Substitutions in a minibinder against a DUF2480 family protein

The target was a DUF2480 family protein from a Bacteroidota bacterium, possibly a single domain of it.

Target sequence: MTVAQKVVGSNPTTRPVEAPLNKVEAAGLLTIDLEKLLPLPPLQAFDIAVFLEEGLLLREKPFRQALEKHDWKAYTGCAVAIYTSTDAIIPPWAYLLIGKYLTPYAAYYAVCRPEELPDRYRLDHMEKLDWAAYTHKRLLLRGCASVSPAVLTEFFRRAMPYAQLIFYGEACSSVPLYKKGKL

The site comprised a helix and loop at target K23 to L29, strand residues R138 and L140, and much of the stretch from L165 to K182. The binder was a 90-residue helical protein.

Starting binder: GLSEKEKEKKMAELKSILWSQFLQILQLLNEKQREKLIDKYFDMMETITLDQLEKVVKLFDKFLPKIQAEGGASDKEFNAFIDEIEKIFQ

Predicted structure:
């Protein structure tokens, strides 16, 4: 009764939880909730700017020494955005050294702004889904505020060759998007 | 008549009612009936006009209590229901 259903029928004292989702799954539609399908690990950022000399210069030897002292275990299980908060030009090898240190601990890392990291993570992990499992399935693709149009679109693009049909699910309605073989 | 903004608002309201009816009907159908109704729902919602939507909502509103009372739909009842939908889109 909370989100996906507009039909009057909520019980004032004992609220059904997730009733619209249960109805959808029992009804033969496979619900795709991308937040649940592609959950984000804890997010962190690594700002190279804190290692710049006088705000502009990155010297190799002092940089390597600072990286050796850095607490890399703090990134265990996290997705990490490697970026710079300043206009400084960062030599490409600096990013690679940071990656070397992150690899044993981080679940994921990318060179991107921190606000881009959720999309980068989900887009990279989307390829690994078992797309053939959607063969002949009738899908209800649900968005939410935390899932960008880029992630939704990529899921749709990859699901289309397999699925029998795809609706987009809104809180109380659906929009037909695609049906196999229909012209 | 209704303004274009008022028509859009009424469309959204009726689509919400219909979606709820549709999900409830599906739970009472057997697997082959569900597949057929899901396919039909897709087709009609792609092109549905306000006039057609009003008619479909009324049709679903009549059908749902009947199959709730029976605990399902015979193939004869279900096929008649599908035929009624198709008449609306002729």
């Amino acid at each position: 009764m909370t989100v996906a259903q507009k039909v009057v029928g909520s019980n004032p004292t004992t609220r059904p939880v997730e009733a619209p989702l249960n109805k959808v799954e029992a009804a033969g539609l496979l619900t795709i909730d991308l937040e649940k399908l592609l959950p984000l690990p804890p997010l962190q950022a690594f700002d190279i700017a804190v290692f710049l000399e006088e705000g502009l210069l990155l010297r190799e030897k002092p940089f390597r020494q600072a990286l050796e002292k850095h607490d890399w275990k703090a990134y265990t299980g996290c997705a990490v955005a490697i970026y710079t908060s300043t206009d400084a030009i960062i030599p490409p090898w600096a990013y690679l050294l940071i990656g070397k240190y992150l690899t044993p601990y981080a679940a994921y890392y990318a060179v991107c702004r921190p606000e881009e990291l959720p999309d980068r993570y989900r887009l990279d992990h989307m390829e690994k889904l078992d797309w053939a499992a959607y063969t002949h399935k009738r899908l209800l693709l649900r968005g939410c505020a935390s899932v960008s149009p880029a992630v939704l679109t990529e899921f749709f693009r990859r699901a289309m060759p397999y699925a029998q049909l795809i609706f987009y699910g809104e809180a109380c309605s659906s929009v037909p998007l695609y049906k196999k073989g229909k012209l | 008549g209704l303004s274009e903004k008022e028509k859009e608002k009424k469309m959204a309201e009726l689509k919400s009612i219909l979606w709820s009816q549709f999900l409830q009907i599906l739970q009472l159908l057997n697997e082959k009936q569900r597949e057929k109704l899901i396919d039909k729902y897709f087709d009609m919602m792609e092109t549905i006009t306000l006039d057609q939507l009003e008619k479909v909502v009324k049709l679903f509103d009549k059908f749902l209590p009947k199959i709730q009372a029976e605990g399902g739909a015979s193939d004869k009842e279900f096929n008649a229901f599908i035929d009624e939908i198709e008449k609306i889109f002729q």

All structures and binding outcomes here were predicted, with no experimental measurements behind them. Each variant was made from and compared with the reference, the best design up to that point. Substitutions always refer to the binder.

Variant 1. K15L and D43N changed a lysine that grazed target C172 and an aspartate salt-bridged to target K179 and K182. The calculation strongly disfavored the pair. No reliable bound structure emerged. Asparagine has the size of aspartate without its charge, so lost attraction to the lysines was plausible, though K15L could also have contributed.

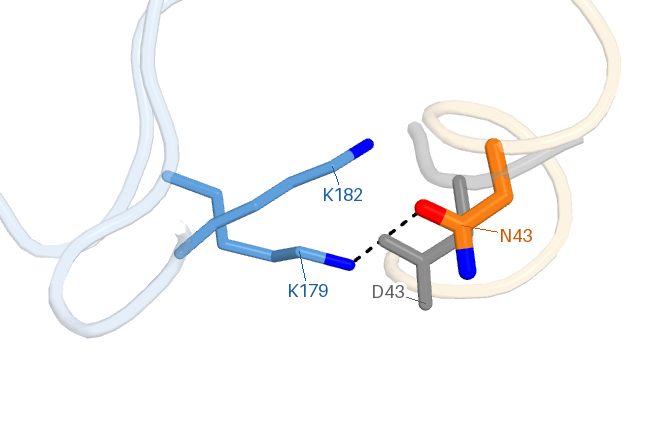
D43N with target K179 and K182; in close-ups the old side chain is gray, the new one orange and target residues blue. Only one of the repeated predictions is pictured each time, with dashes for its possible hydrogen bonds; the discussion ignores those that don't recur across predictions.

Variant 2. S16Y removed a hydrogen bond donor to the target C172 backbone, and F42K replaced a ring lying against target L165, F167 and P176 through K179. Binding was predicted to be greatly impaired, and the binder could not be placed with confidence. Lysine probably suited that largely nonpolar patch poorly, and tyrosine may have been too bulky near C172.

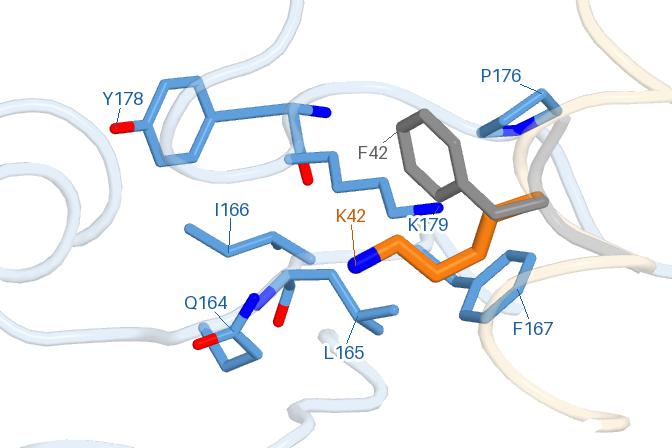
F42K, overlaid on the reference pose, with target L165, F167, P176 and K179.

Variant 3. L23E, D39T and F42P were combined. Binder L23 had brushed target V24 and L29, D39 had engaged target R138 by salt bridge and K179 by backbone hydrogen bond, and F42 had covered the patch around F167. The variant was heavily disfavored by the calculation, with no dependable pose. Proline lacks both an aromatic ring and a backbone NH, so it may have harmed packing and helix 2 together.

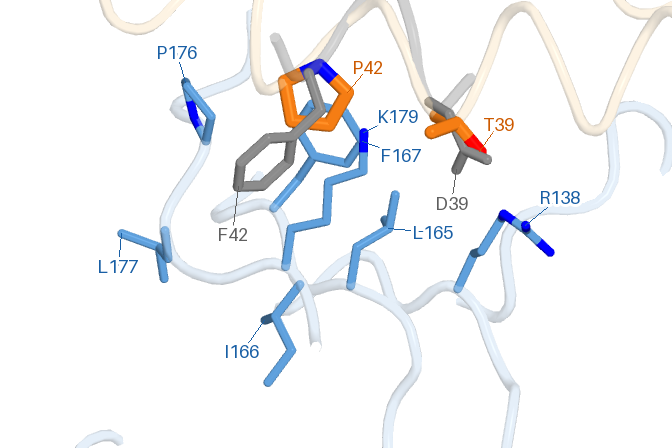
F42P and D39T, overlaid on the reference pose, with target R138, F167 and K179.

Variant 4. W19F shrank the side chain resting on target L140 and C172 through S174, while F42M replaced the ring beside target F167. Together they were predicted to impair binding severely, and the docking became uncertain. Both new residues were hydrophobic, which suggested that shape also mattered at one or both positions.

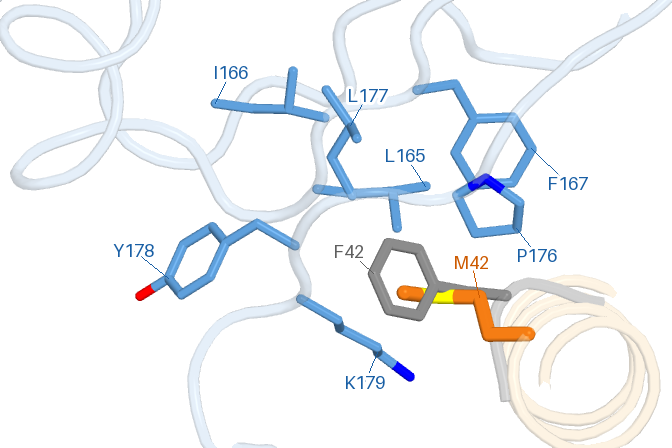
F42M with target L165, F167, P176 and Y178.

Variant 5. R34G, F42W and E46Q altered an arginine against target A27, the ring on the F167 patch, and a glutamate that met target P176 and paired with K182. Predicted binding was essentially unchanged, so the reference stayed. The pose shifted, with W42 keeping the contacts of phenylalanine. The K182 bridge at position 46 and the contacts of binder D39 with target K179 disappeared, while binder L26 reached target L29. The patch apparently accepted a larger aromatic.

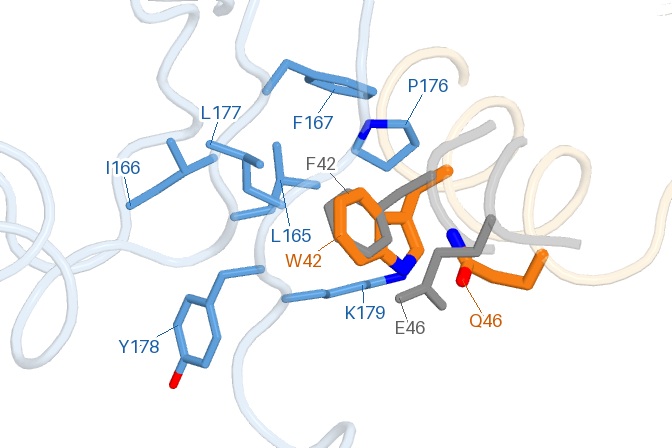
F42W and E46Q with target L165, F167, P176 and K179.

Variant 6. Y41Q replaced a ring touching target F167, and E46Q neutralized the partner of target K182. The calculation disfavored this variant. The glutamines still reached F167 and P176, respectively, but the salt bridge was gone and binder D39 no longer leaned on target K179. Because E46Q had been tolerated in variant 5, losing the aromatic at 41 may have contributed.

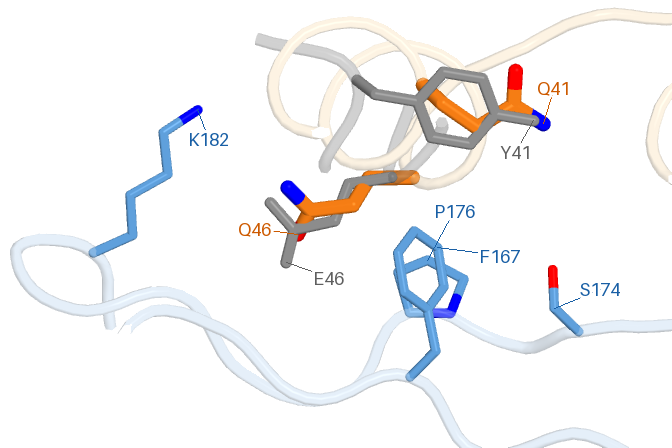
E46Q and Y41Q with target F167, P176 and K182.

Variant 7. E35Q and D39N converted the acids salt-bridged to target R138 into amides; D39 had also bonded to target K179. The pair was predicted to impair binding. Q35 still lay against R138, whereas N39 only skimmed target L165 and K179. Leaving the arginine without an acidic partner was a likely cost.

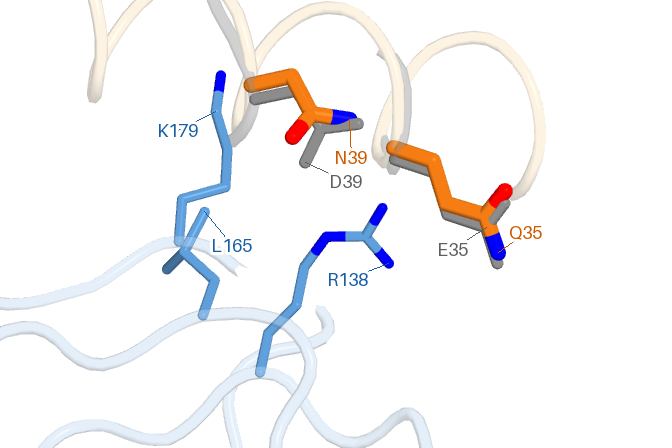
D39N and E35Q with target R138, L165 and K179.

Variant 8. K15Q changed the lysine at the edge of target C172, and D43K reversed the charge facing target K179 and K182. The variant was strongly disfavored by the calculation and yielded no trustworthy complex. Repulsion among lysines offered a simple explanation but, as in variant 1, position 15 had changed too.

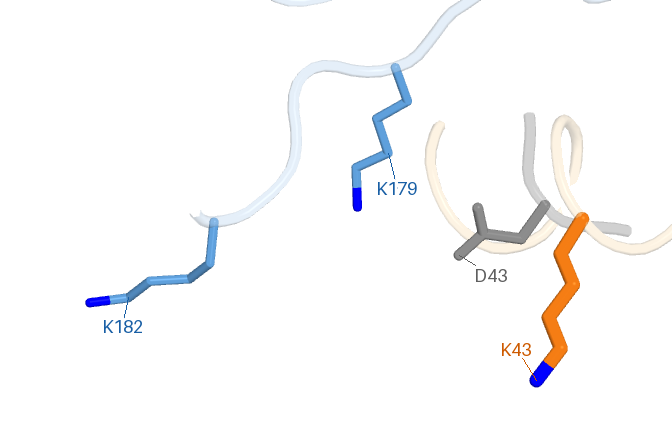
D43K with target K179 and K182.

Variant 9. L23M, E35Q and D43E changed the light contact with target V24 and L29, a salt bridge to target R138, and the bridges to target K179 and K182. A large impairment of binding was predicted. M23 settled against V24, Q35 touched R138 without an ion pair, and E43 bridged only to K179. Binder D39 also lost its backbone hydrogen bond. Glutamate may have been too long to serve both lysines, although its effect was not isolated.

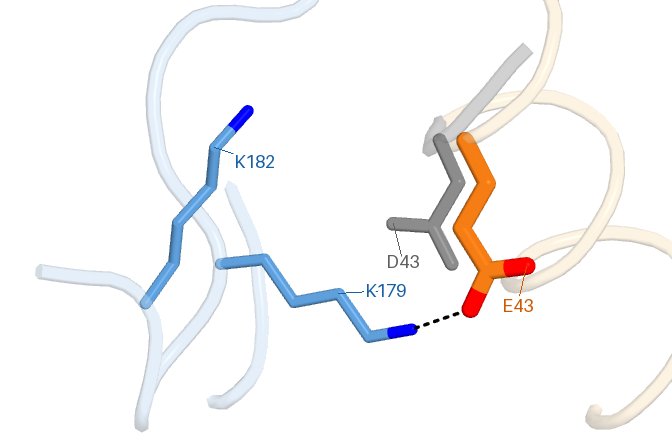
D43E with target K179 and K182.

Variant 10. E35D and E46D shortened the acids paired with target R138 and K182, and F42Y added a hydroxyl to the ring on the F167 patch. The calculation had no clear preference, and the reference was retained. Both bridges survived, though D46 no longer touched target P176. Y42 kept the ring contacts and hydrogen-bonded to the backbone of target Y178 and K179. Preserving charge and aromaticity seemed sufficient here, but the extra bonds brought no net gain.

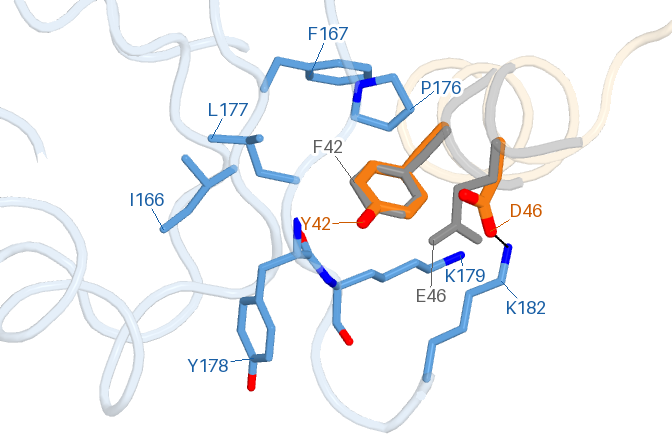
F42Y and E46D with target F167, Y178, K179 and K182.

Variant 11. W19F and F42K altered the aromatics lying on target L140 and F167, respectively. Binding was predicted to suffer greatly, and no convincing pose was found. This resembled variants 2 and 4, again without separating the smaller ring at 19 from the missing ring at 42.

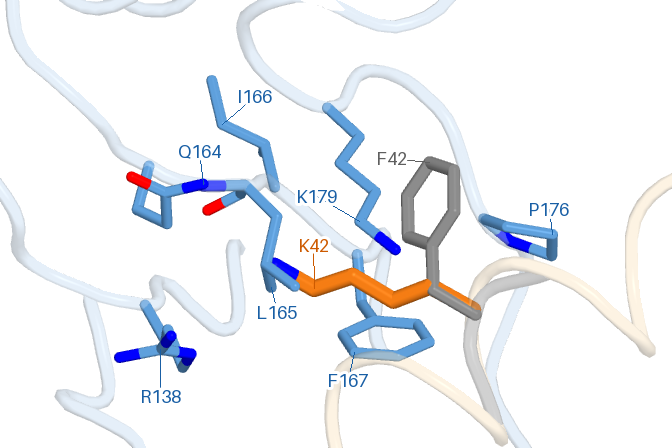
F42K, overlaid on the reference pose, with target R138, L165, F167 and P176.

Variant 12. S16Q, W19S and R34W replaced the serine bonded to target C172, the tryptophan over target L140 and C172 through S174, and the arginine at target A27. The calculation disfavored the set by a wide margin and left the binding mode unresolved. Serine could cover little of the surface that tryptophan had, making W19S a reasonable but unproven cause.

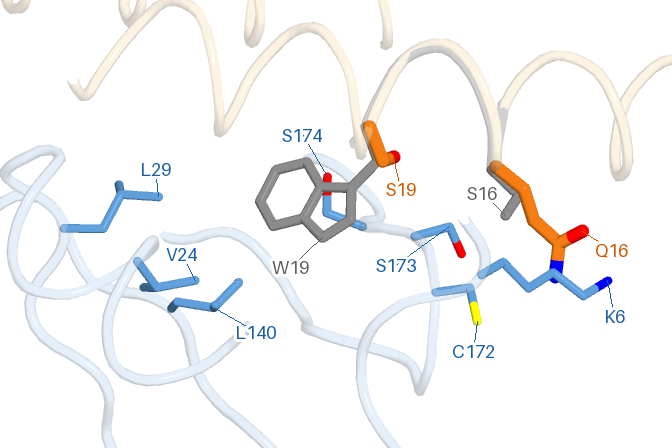
W19S and S16Q, overlaid on the reference pose, with target L140, C172, S173 and S174.

Variant 13. K15F enlarged the residue near target C172, and I38A trimmed a side chain nestled among target G28, L29, R138 and L165. These substitutions were predicted to impair binding sharply, with no reliable placement of the binder. Alanine probably left a gap, although every variant changing K15 had lost its pose.

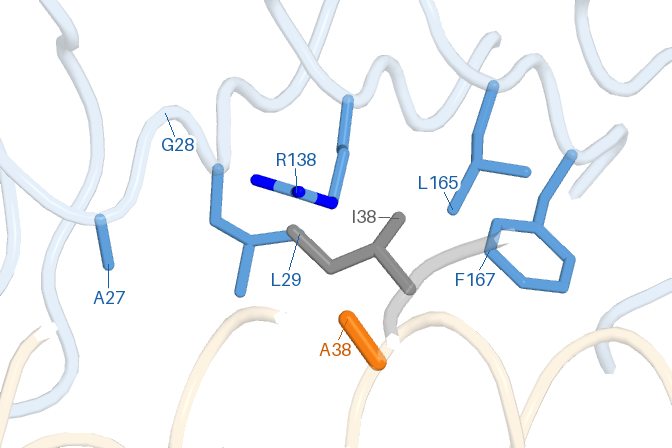
I38A with target G28, L29, R138 and L165.

Variant 14. L23F put a ring where leucine had lightly met target V24 and L29, and D39P removed the acid engaging target R138 and K179. The combination was strongly disfavored by the calculation, and its pose was uncertain. Proline would both forfeit the salt bridge and strain helix 2; crowding by F23 was also possible.

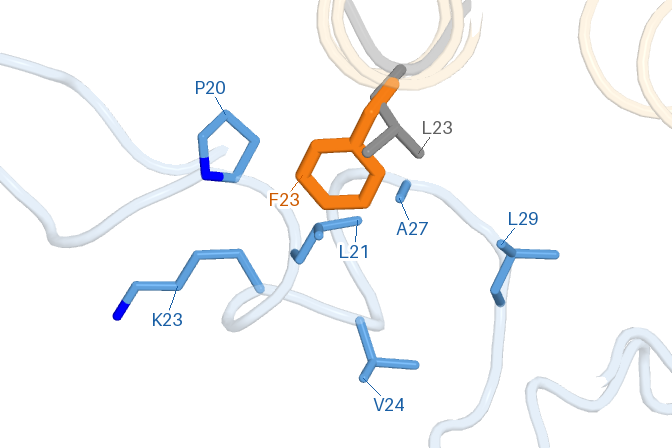
L23F with target K23, V24, A27 and L29.

Variant 15. Q27E charged a residue lying against target K23, and E31K reversed the charge of one with no persistent target contact. The calculation favored this variant, which became the reference. E27 only grazed target A27, and K31 still had no stable partner. The contacts did not explain the gain, though longer-range attraction between E27 and target K23 was conceivable.

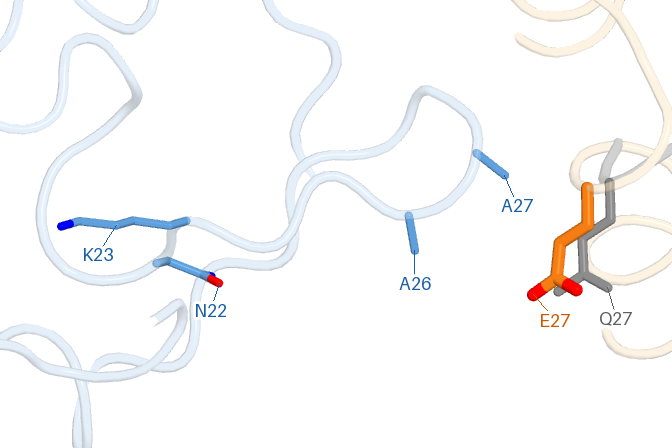
Q27E with target N22, K23, A26 and A27.

Variant 16. K9A and K58E changed lysines that made no lasting target contact, and E35I replaced a glutamate salt-bridged to target R138. Against the new reference, binding was predicted to be much impaired. I35 touched R138 without the ion pair, while A9 and E58 stayed clear of the target. The contacts left the size of the drop unexplained; the lysine substitutions may have affected the binder's own fold or charge.

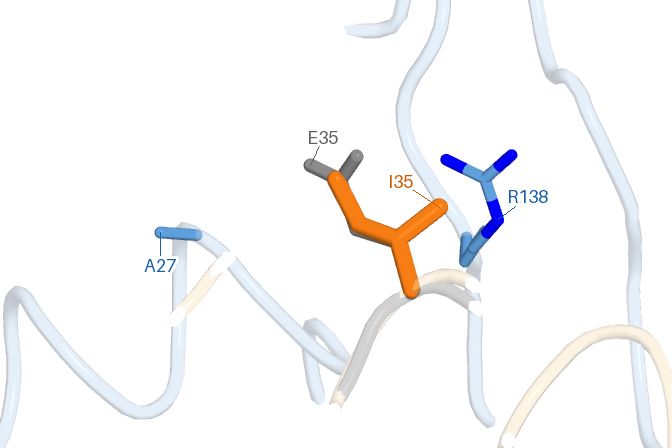
E35I, with the previous binder overlaid on the new pose, beside target A27 and R138.

Variant 17. L23Q made a marginal contact with target L29 polar, and E46Q removed the charge paired with target K182. This pair was disfavored by the calculation. Q23 had no sustained target contact, and Q46 retained only P176. As in variant 6, the missing bridge may have cost something, although variant 5 had absorbed that loss.

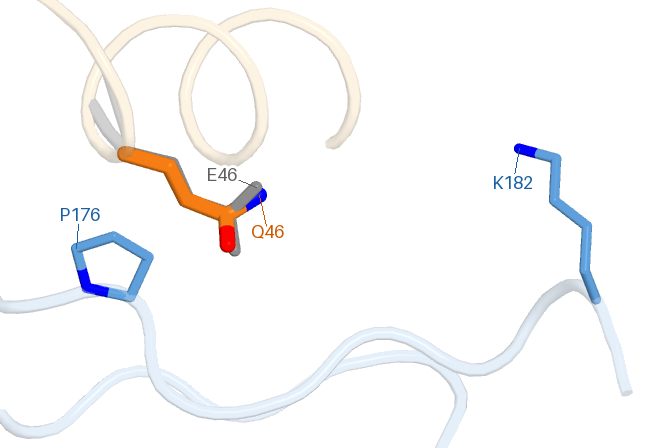
E46Q with target P176 and K182.

Variant 18. L23Q, R34G and E35I changed the residues that had skimmed target L29, rested on target A27 and bridged to target R138, respectively. The set was predicted to improve binding and became the reference. Q23 made no lasting contact and G34 scarcely met A27, but I35 lay against R138 and formed a backbone-to-backbone hydrogen bond with A27. Binder S16 and W19 gained hydrogen bonds to the backbone of target C172 and E170, respectively, and binder E27 met target K23, while binder D39 lost its backbone bond to target K179. Removing the arginine side chain may have let helix 2 settle closer. Each substitution had appeared earlier without a gain, so the benefit seemed to depend on the combination.

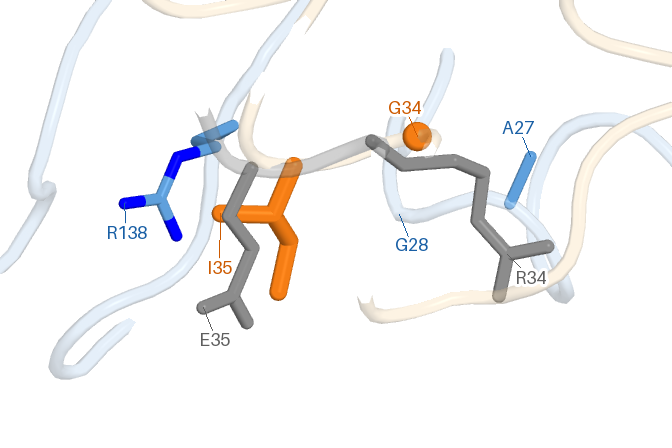
E35I and R34G with target A27, G28 and R138.

Variant 18 was the best design overall, carrying Q27E and E31K along with L23Q, R34G and E35I. Its interface was modelled with confidence, and it was predicted to bind far better than the start.

Final binder: GLSEKEKEKKMAELKSILWSQFQQILELLNKKQGIKLIDKYFDMMETITLDQLEKVVKLFDKFLPKIQAEGGASDKEFNAFIDEIEKIFQ

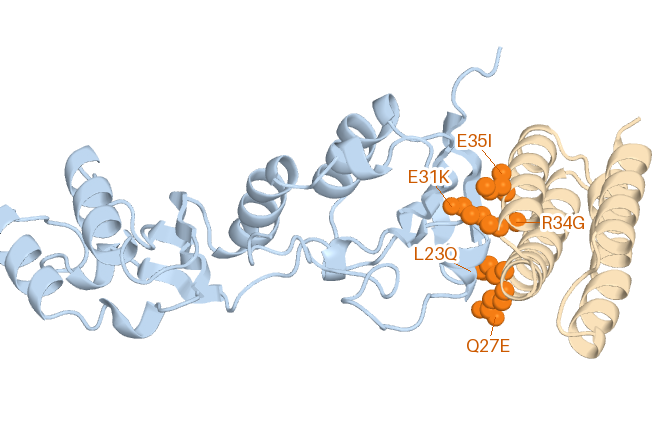
The final complex, with the target pale blue, the binder pale orange and side chains that differ from the start as orange spheres.

The predictions favored a nonpolar center flanked by acids, although no substitution was tested alone. Binder position 42 appeared to need an aromatic (F, Y or W) against target L165, F167 and P176 through K179, supported by I38, Y41 and M45. On helix 1, the favored designs kept a large W19 over target L140 and C172 through S174, with a small S16 and K15 nearby. They also kept binder D39 for target R138, D43 for target K179 and K182, and an acid at 46 for K182, the last being less strictly required. Near target K23 and A27, the calculation favored binder E27 with K31, despite the like charge of nearby target K137, and G34 with I35 and Q23 as a set. It argued against proline in the contact stretch of helix 2, smaller residues at 19 or 38, nonaromatic residues at 42, replacing D43, and neutralizing both acidic partners of target R138.